# Mutating a minibinder against a STAS domain-containing protein

The target is a STAS domain-containing protein: MEIRTLFDEVPYEFALEGRLDTNTAPQLEDFVGDLYAQAVSDIVVDMKKCDFVSSAGLRVIVAMQKRASSSNGSLVFRHVQDEVMDVFQMTGFDKILTFV

The starting binder is: NRRRRIRRIRNLIQFLIQLQEVMEFIKDQIVDKKEEIERLIEEGGEDSEEELEKAIRRLKLLIFVYEQLEEFAEQTIDEIEDEVDNQ

Predicted complex (target, then binder):
């Protein structure tokens, strides 16, 4: 999985490219952990090239949403593919996540 | 400062409420998916085998996600308690 910075100011925007699964979820967790350490609070995630999200990936996404909620930041997902959006809708994550 | 801590506690409580609402939704989805699996088993068509496998994978996902959210809710409760104890 590739994580590629698209915009490094406000909001901080990055793309997820590939699969967000058990093997790659730690990569995302570490990446956003570094952003939080730099006091980044407004994040946009571009998922145009992300075609799969596992339960491990969903756990990282919930942690990101918790951080945004608790710190009065923002978290927005863009270009979510149909199959990934189906997973979000089936699990009710569409009720707590923000999409554009 | 004390105002930031109180705000963080309030925001964590609100997040916990939202998380619990998602968990209740998942419980309903699990029931619905089990009923779907039962119908697919009873129908038994050539197309129902592929749909049955998909439904089973989705049921497994729902159960696993629910378990992860339970852990996350417990962790959030612990964070709230830590913030209260540090005032």
């Amino acid at each position: 999985m590739e994580i590629r910075t698209l915009f490094d100011e406000v909001p901080y925007e990055f793309a997820l490219e590939g699969r967000l699964d058990t093997n790659t979820a730690p990569q995302l967790e570490d990446f956003v952990g570094d952003l939080y350490a730099q006091a980044v609070s407004d994040i946009v995630v571009d998922m145009k090239k992300c075609d799969f999200v596992s339960s491990a990936g969903l756990r990282v996404i919930v942690a990101m949403q918790k951080r945004a909620s608790s710190s009065n930041g923002s978290l927005v997902f863009r270009h979510v593919q149909d199959e990934v959006m189906d997973v979000f809708q089936m699990t009710g994550f569409d009720k707590i996540l923000t999409f554009v | 400062n004390r105002r930031r801590r109180i705000r963080r506690i309030r925001n964590l409580i609100q997040f916990l409420i939202q998380l619990q609402e998602v968990m209740e939704f998942i419980k309903d989805q699990i029931v619905d998916k089990k009923e779907e699996i039962e119908r697919l088993i009873e129908e038994g068509g050539e197309d129902s085998e592929e749909e049955l496998e998909k439904a089973i994978r989705r049921l497994k996902l729902l159960i696993f996600v629910y378990e992860q959210l339970e852990e996350f809710a417990e962790q959030t409760i612990d964070e709230i308690e830590d913030e209260v104890d540090n005032q």

All structures and outcomes here are computed predictions, with no experimental confirmation.

## Round 1: threonine in place of Val65

Relative to the starting design, threonine in place of Val65 strengthens the predicted association with the target. On the binder's second helix, valine touches target Ser55 and Phe93. Threonine, similarly branched but carrying a hydroxyl, keeps Phe93 and trades Ser55 for target Leu58. Other contacts shift too, including a new salt bridge from binder Arg58 to target Glu83, so the gain may not be purely local. This variant becomes the parent.

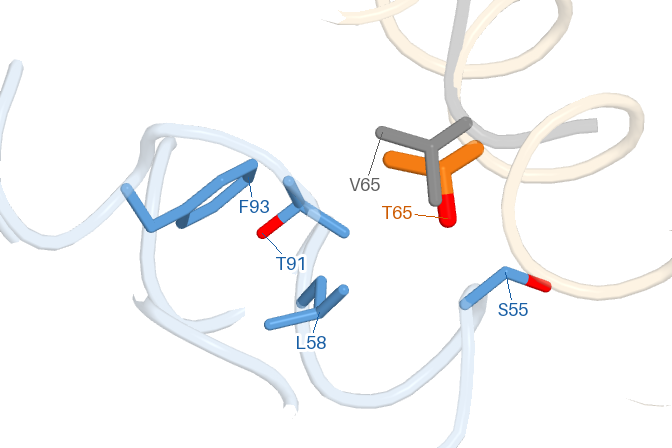
Threonine (new, orange) in place of Val65 (old, gray), with target Ser55, Leu58, Thr91 and Phe93 in blue. Here and below, any dashes link polar atoms that lie close in one sampled model; the discussion ignores those that don't recur across predictions.

## Round 2: aspartate in place of Glu79

With aspartate in place of Glu79, predicted binding appears unaffected. Both acids form a salt bridge from the second helix to target Lys66, so the shorter reach seems sufficient. The parent keeps glutamate.

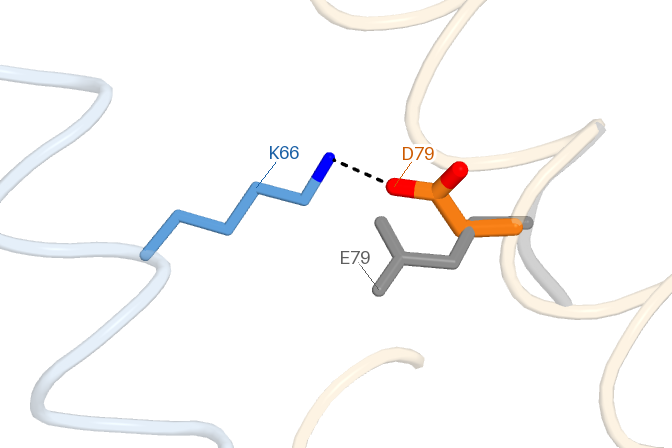
Aspartate in place of Glu79, beside target Lys66.

## Round 3: glutamine in place of Glu71

Computed binding is essentially unaltered for glutamine in place of Glu71. The glutamate, on the second helix, lies against target Arg59 and pairs with its charge, whereas neutral glutamine makes no lasting contact. That salt bridge looks dispensable, and the parent stands.

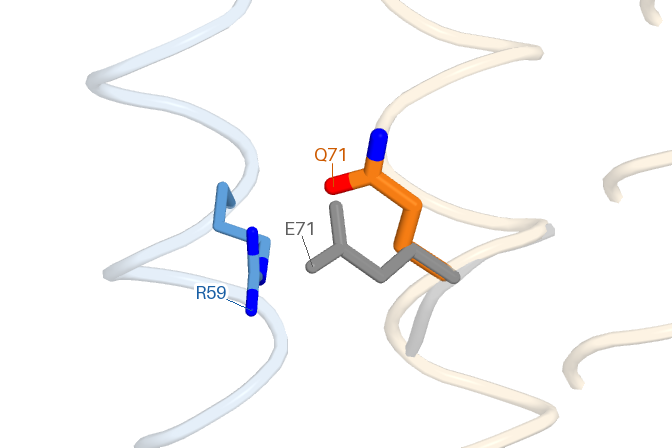
Glutamine in place of Glu71, with target Arg59.

## Round 4: serine in place of Thr65

In the variant with serine in place of Thr65, predicted recognition of the target is poorer than in the parent. Threonine rests against target Leu58 and Phe93, while serine only grazes target Ser55, Leu58 and Thr91. Serine retains the hydroxyl but lacks the methyl group, which probably helps fill this largely nonpolar spot. Threonine stays.

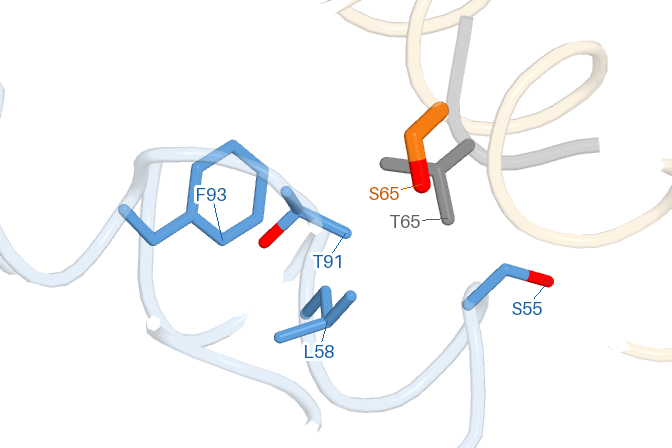
Serine in place of Thr65, with target Ser55, Leu58, Thr91 and Phe93.

## Round 5: tyrosine in place of Phe15, glutamate in place of Gln29

With tyrosine in place of Phe15 and glutamate in place of Gln29, modelled binding is severely impaired. Both sit on the first helix. The phenylalanine covers target Val62, Gln65 and Lys66, whereas tyrosine meets target Lys66 and Ser69. Binder residue 29 only brushes target Met90 in either form.

The added hydroxyl may push the ring off a nonpolar seat, or the new charge may be unwelcome, but the two effects cannot be separated. Neither mutation is kept.

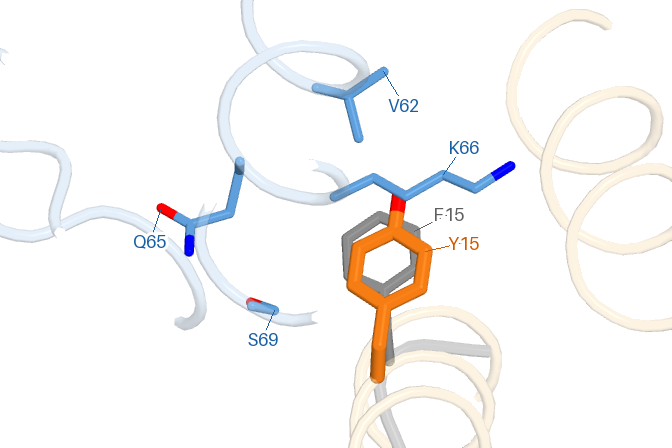
Tyrosine in place of Phe15, with target Val62, Gln65, Lys66 and Ser69.

## Round 6: tyrosine in place of Arg8, aspartate in place of Gln68

With tyrosine in place of Arg8 and aspartate in place of Gln68, the binder is predicted to outbind the parent. Early in the first helix, arginine's hydrogen bond to target Ser70 gives way to tyrosine lying against that serine. On the second helix, glutamine's hydrogen bond to target Arg59 becomes a salt bridge from aspartate.

Charge pairing is a plausible source of the gain, although neither mutation is tested alone. Both join Thr65 in the new parent.

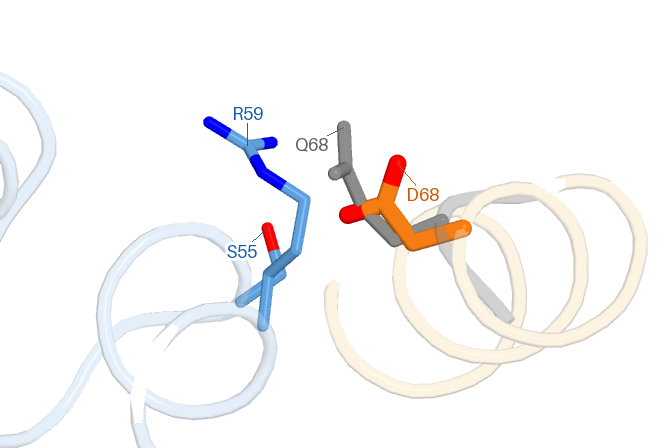
Aspartate in place of Gln68, with target Ser55 and Arg59.

## Round 7: glutamate in place of Ile17, valine in place of Thr65

Relative to the parent, glutamate in place of Ile17 and valine in place of Thr65 leave the predicted association much the same. Position 17, on the first helix, stays clear of the target. In this parent Thr65 contacts only target Phe93, and valine keeps that contact while adding target Ser55.

Threonine's earlier advantage may depend on its surroundings, or the glutamate may offset its loss. Either way, the hydroxyl does not look essential. The parent is unchanged.

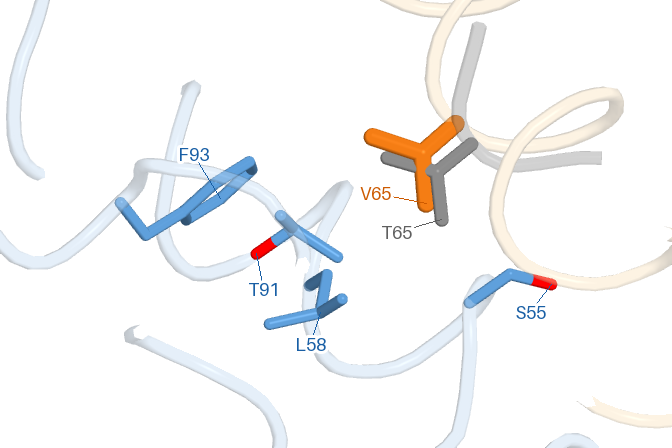
Valine in place of Thr65, with target Ser55, Leu58, Thr91 and Phe93.

## Round 8: histidine in place of Ile26, leucine in place of Arg58

With histidine in place of Ile26 and leucine in place of Arg58, predicted binding appears diminished. Histidine keeps the first helix in contact with target Thr91 and adds a hydrogen bond to its backbone. On the second helix, leucine touches target Met90 as arginine does, but binder Gln29 and Leu61 lose their contacts with that methionine.

A polar ring may fit less well than isoleucine despite the extra bond, though either mutation could be responsible. Both are dropped.

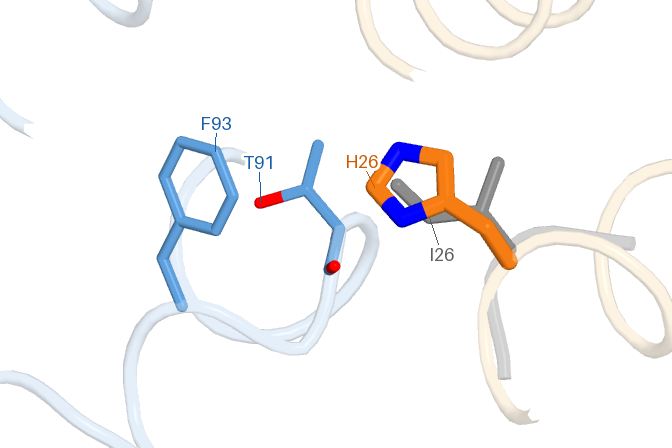
Histidine in place of Ile26, with target Thr91 and Phe93.

## Round 9: tyrosine in place of Asn11

Weaker binding is computed for tyrosine in place of Asn11. From the first helix, asparagine touches target Ser70 and hydrogen-bonds to its backbone. Tyrosine spreads across target Ser69 and Ser70 without that bond, apparently a poor trade on so polar a surface. Asparagine stays.

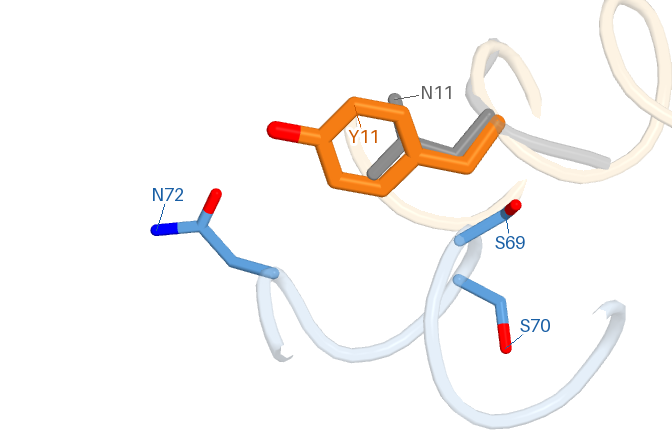
Tyrosine in place of Asn11, with target Ser69, Ser70 and Asn72.

## Round 10: isoleucine in place of Leu61

In the variant with isoleucine in place of Leu61, modelled recognition is about equal to the parent's. Leucine reaches from the second helix to target Ser55, Val87 and Met90, while isoleucine retains only Met90. A similarly sized hydrophobe against the methionine seems enough. The parent keeps leucine.

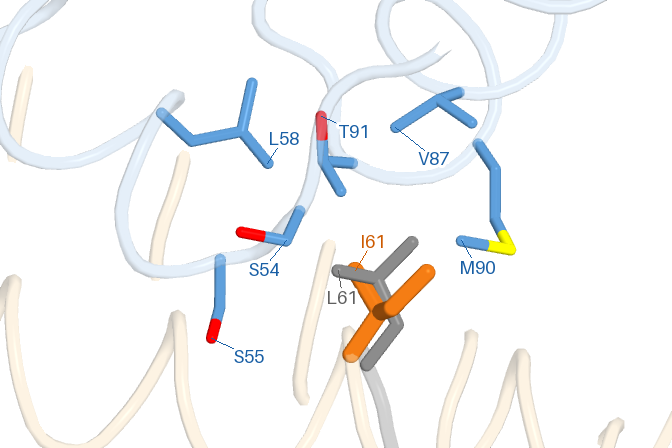
Isoleucine in place of Leu61, with target residues including Ser55, Val87 and Met90.

## Round 11: asparagine in place of Gln20

Predicted binding is preserved with asparagine in place of Gln20. Neither amide engages the target consistently from this first-helix position, which fits the neutral result. The mutation is not carried forward.

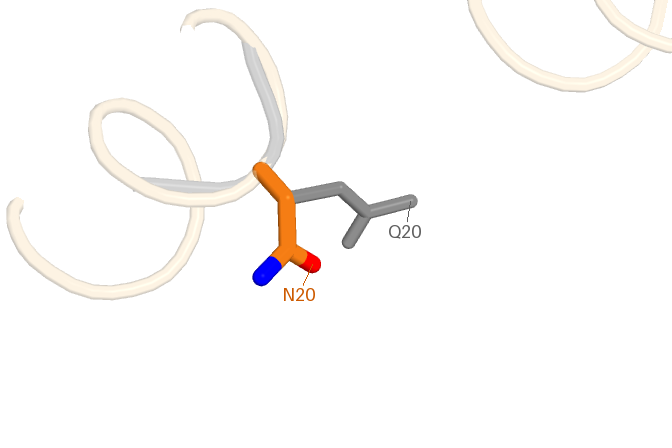
Asparagine in place of Gln20, with no target residue near enough to show.

## Round 12: histidine in place of Arg58

With histidine in place of Arg58, the binder is expected to match the parent. Both side chains lean on target Met90, so this contact does not seem to require arginine's length or full charge. Arginine remains.

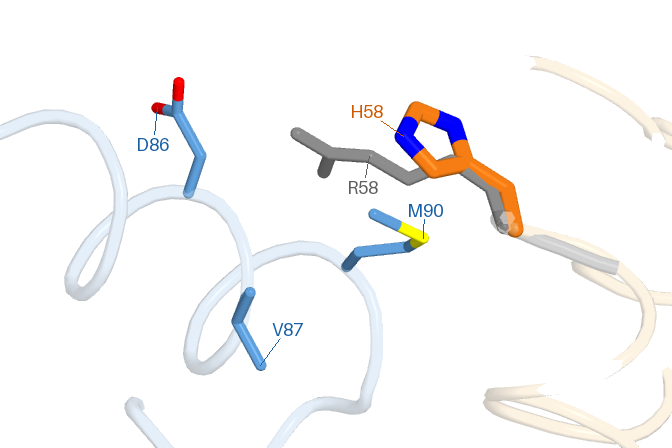
Histidine in place of Arg58, with target Asp86, Val87 and Met90.

## Round 13: threonine in place of Phe25, aspartate in place of Glu79

Relative to the parent, threonine in place of Phe25 and aspartate in place of Glu79 do not appreciably alter the predicted association. The first-helix phenylalanine lies over target Thr91, Gly92 and Lys95. Threonine still touches the first two and hydrogen-bonds to the lysine, while aspartate again holds the salt bridge to target Lys66.

Elsewhere, binder Lys54 and Arg58 gain salt bridges to target Glu83, and binder Asn11 and Gln29 lose hydrogen bonds to the target backbone. These changes may balance out. The parent stands.

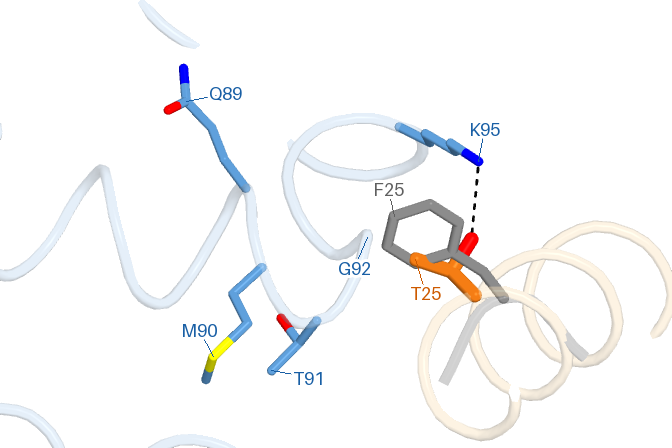
Threonine in place of Phe25, with target residues including Thr91, Gly92 and Lys95.

## Round 14: alanine in place of Glu21

With alanine in place of Glu21, modelled binding appears diminished. Neither residue makes a persistent contact with the target from this first-helix site, and the only change elsewhere is that binder Leu61 now touches target Ser54. The contacts do not explain the loss. Glutamate is retained.

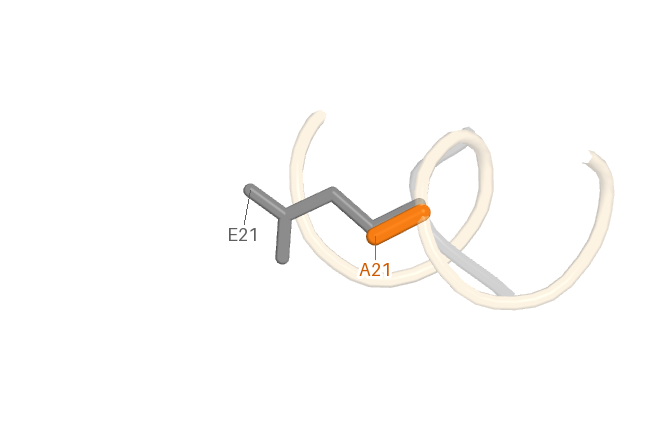
Alanine in place of Glu21, with no target residue close enough to draw.

## Round 15: arginine in place of Leu69

Far weaker binding is computed for arginine in place of Leu69. The leucine, on the second helix, sits against target Val62 and Phe93. The variant cannot be placed reliably on the target, so its contacts are unknown, but forcing a long, charged side chain into this hydrophobic patch is the likely problem. Leucine stays.

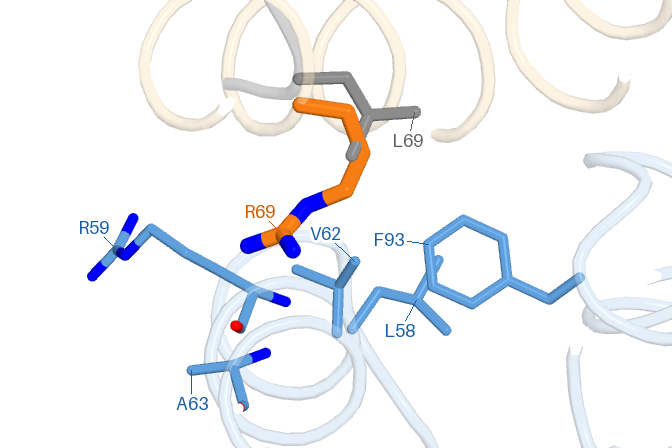
Arginine in place of Leu69, overlaid on the parent's pose, with target residues including Val62 and Phe93.

## Round 16: alanine in place of Val22

In the variant with alanine in place of Val22, predicted recognition is on a par with the parent's. Valine, on the first helix, contacts target Gly92, Phe93 and Ile96, whereas alanine merely skims target Thr91 and Ile96. Some contacts elsewhere also disappear, so the structure offers no clear reason for this tolerance. The parent keeps valine.

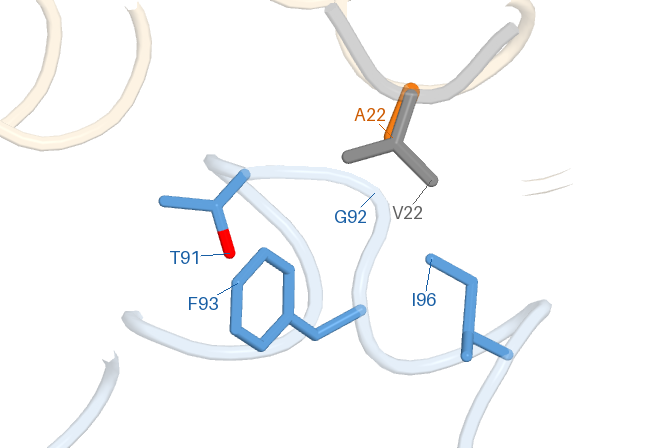
Alanine in place of Val22, with target Thr91, Gly92, Phe93 and Ile96.

## Round 17: methionine in place of Leu61, glutamate in place of Asp68

Modelled binding is preserved with methionine in place of Leu61 and glutamate in place of Asp68. The flexible methionine keeps target Ser55 and Met90, gives up target Val87 and adds target Ser54 and Leu58. Glutamate maintains the salt bridge to target Arg59 and also touches target Ser55. Each mutation conserves the chemistry of its position, which may explain the result. Neither is adopted.

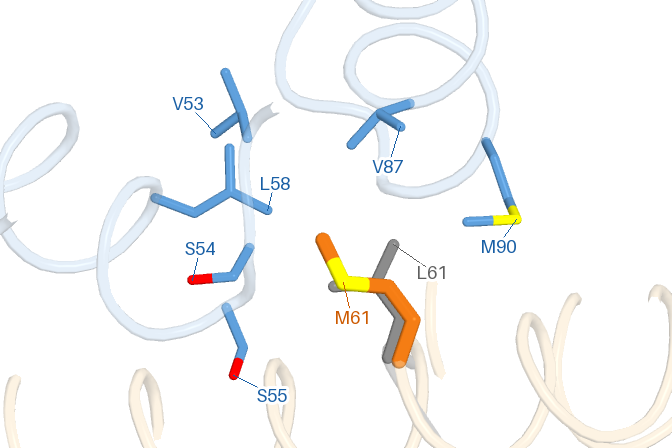
Methionine in place of Leu61, with target residues including Ser54, Ser55, Leu58 and Met90.

## Round 18: tyrosine in place of Leu61

With tyrosine in place of Leu61, the binder is predicted to underperform the parent by a wide margin. Tyrosine keeps leucine's contacts with target Ser55, Val87 and Met90, adds target Ser54, Leu58 and Thr91, and hydrogen-bonds to the backbone of target Val53 and Ser54.

Although binder Arg58 also gains a salt bridge to target Asp86, binder Phe15, Gln29 and Leu62 lose their contacts with target Val62, Met90 and Thr91, respectively. The bulky, rigid ring probably disturbs the seating of both helices in a space that accepts aliphatic side chains. Leucine is kept.

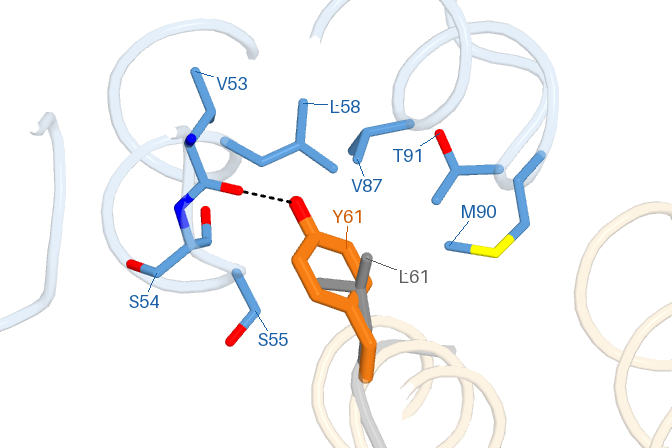
Tyrosine in place of Leu61, with target residues including Val53, Ser54, Val87 and Met90.

## The final design

The best design overall comes from round 6 and carries tyrosine in place of Arg8, threonine in place of Val65 and aspartate in place of Gln68. It is predicted to bind far better than the starting design, and its interface is modelled with confidence.

Its sequence is: NRRRRIRYIRNLIQFLIQLQEVMEFIKDQIVDKKEEIERLIEEGGEDSEEELEKAIRRLKLLIFTYEDLEEFAEQTIDEIEDEVDNQ

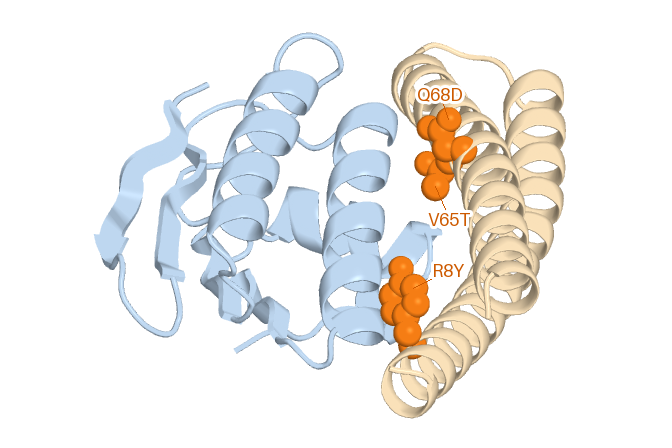
The final complex, with the target pale blue, the binder pale orange and the side chains that differ from the start as orange spheres.

## What this target wants from a binder

The predictions favor two helices presenting well-fitted, mostly nonpolar side chains to target Val62, Met90, Thr91 and Phe93. At the centre, the binder does well with leucine at 69, a small branched residue at 65 (threonine, with valine competitive in one setting) and an aliphatic residue at 61. Binder Phe15 and Ile26 are worth keeping, though the evidence comes from paired mutations. Binder Leu62 and Phe72 complete this surface but are untested.

Around that centre, the predictions favor a binder with asparagine at 11 for the backbone of target Ser70, and acids of either length at 68 and 79 for target Arg59 and Lys66. The acid at 68 shares its credit with binder Tyr8. Binder positions 20, 22, 25, 58 and 71 each tolerate a substitution, whereas binder Glu21 is preferred over alanine despite having no direct partner.

The changes to avoid in the binder are arginine at 69, tyrosine at 61 or 11, and serine at 65. Extra contacts alone do not improve predicted binding, and a side chain seems to help only if it leaves the rest of the interface well seated.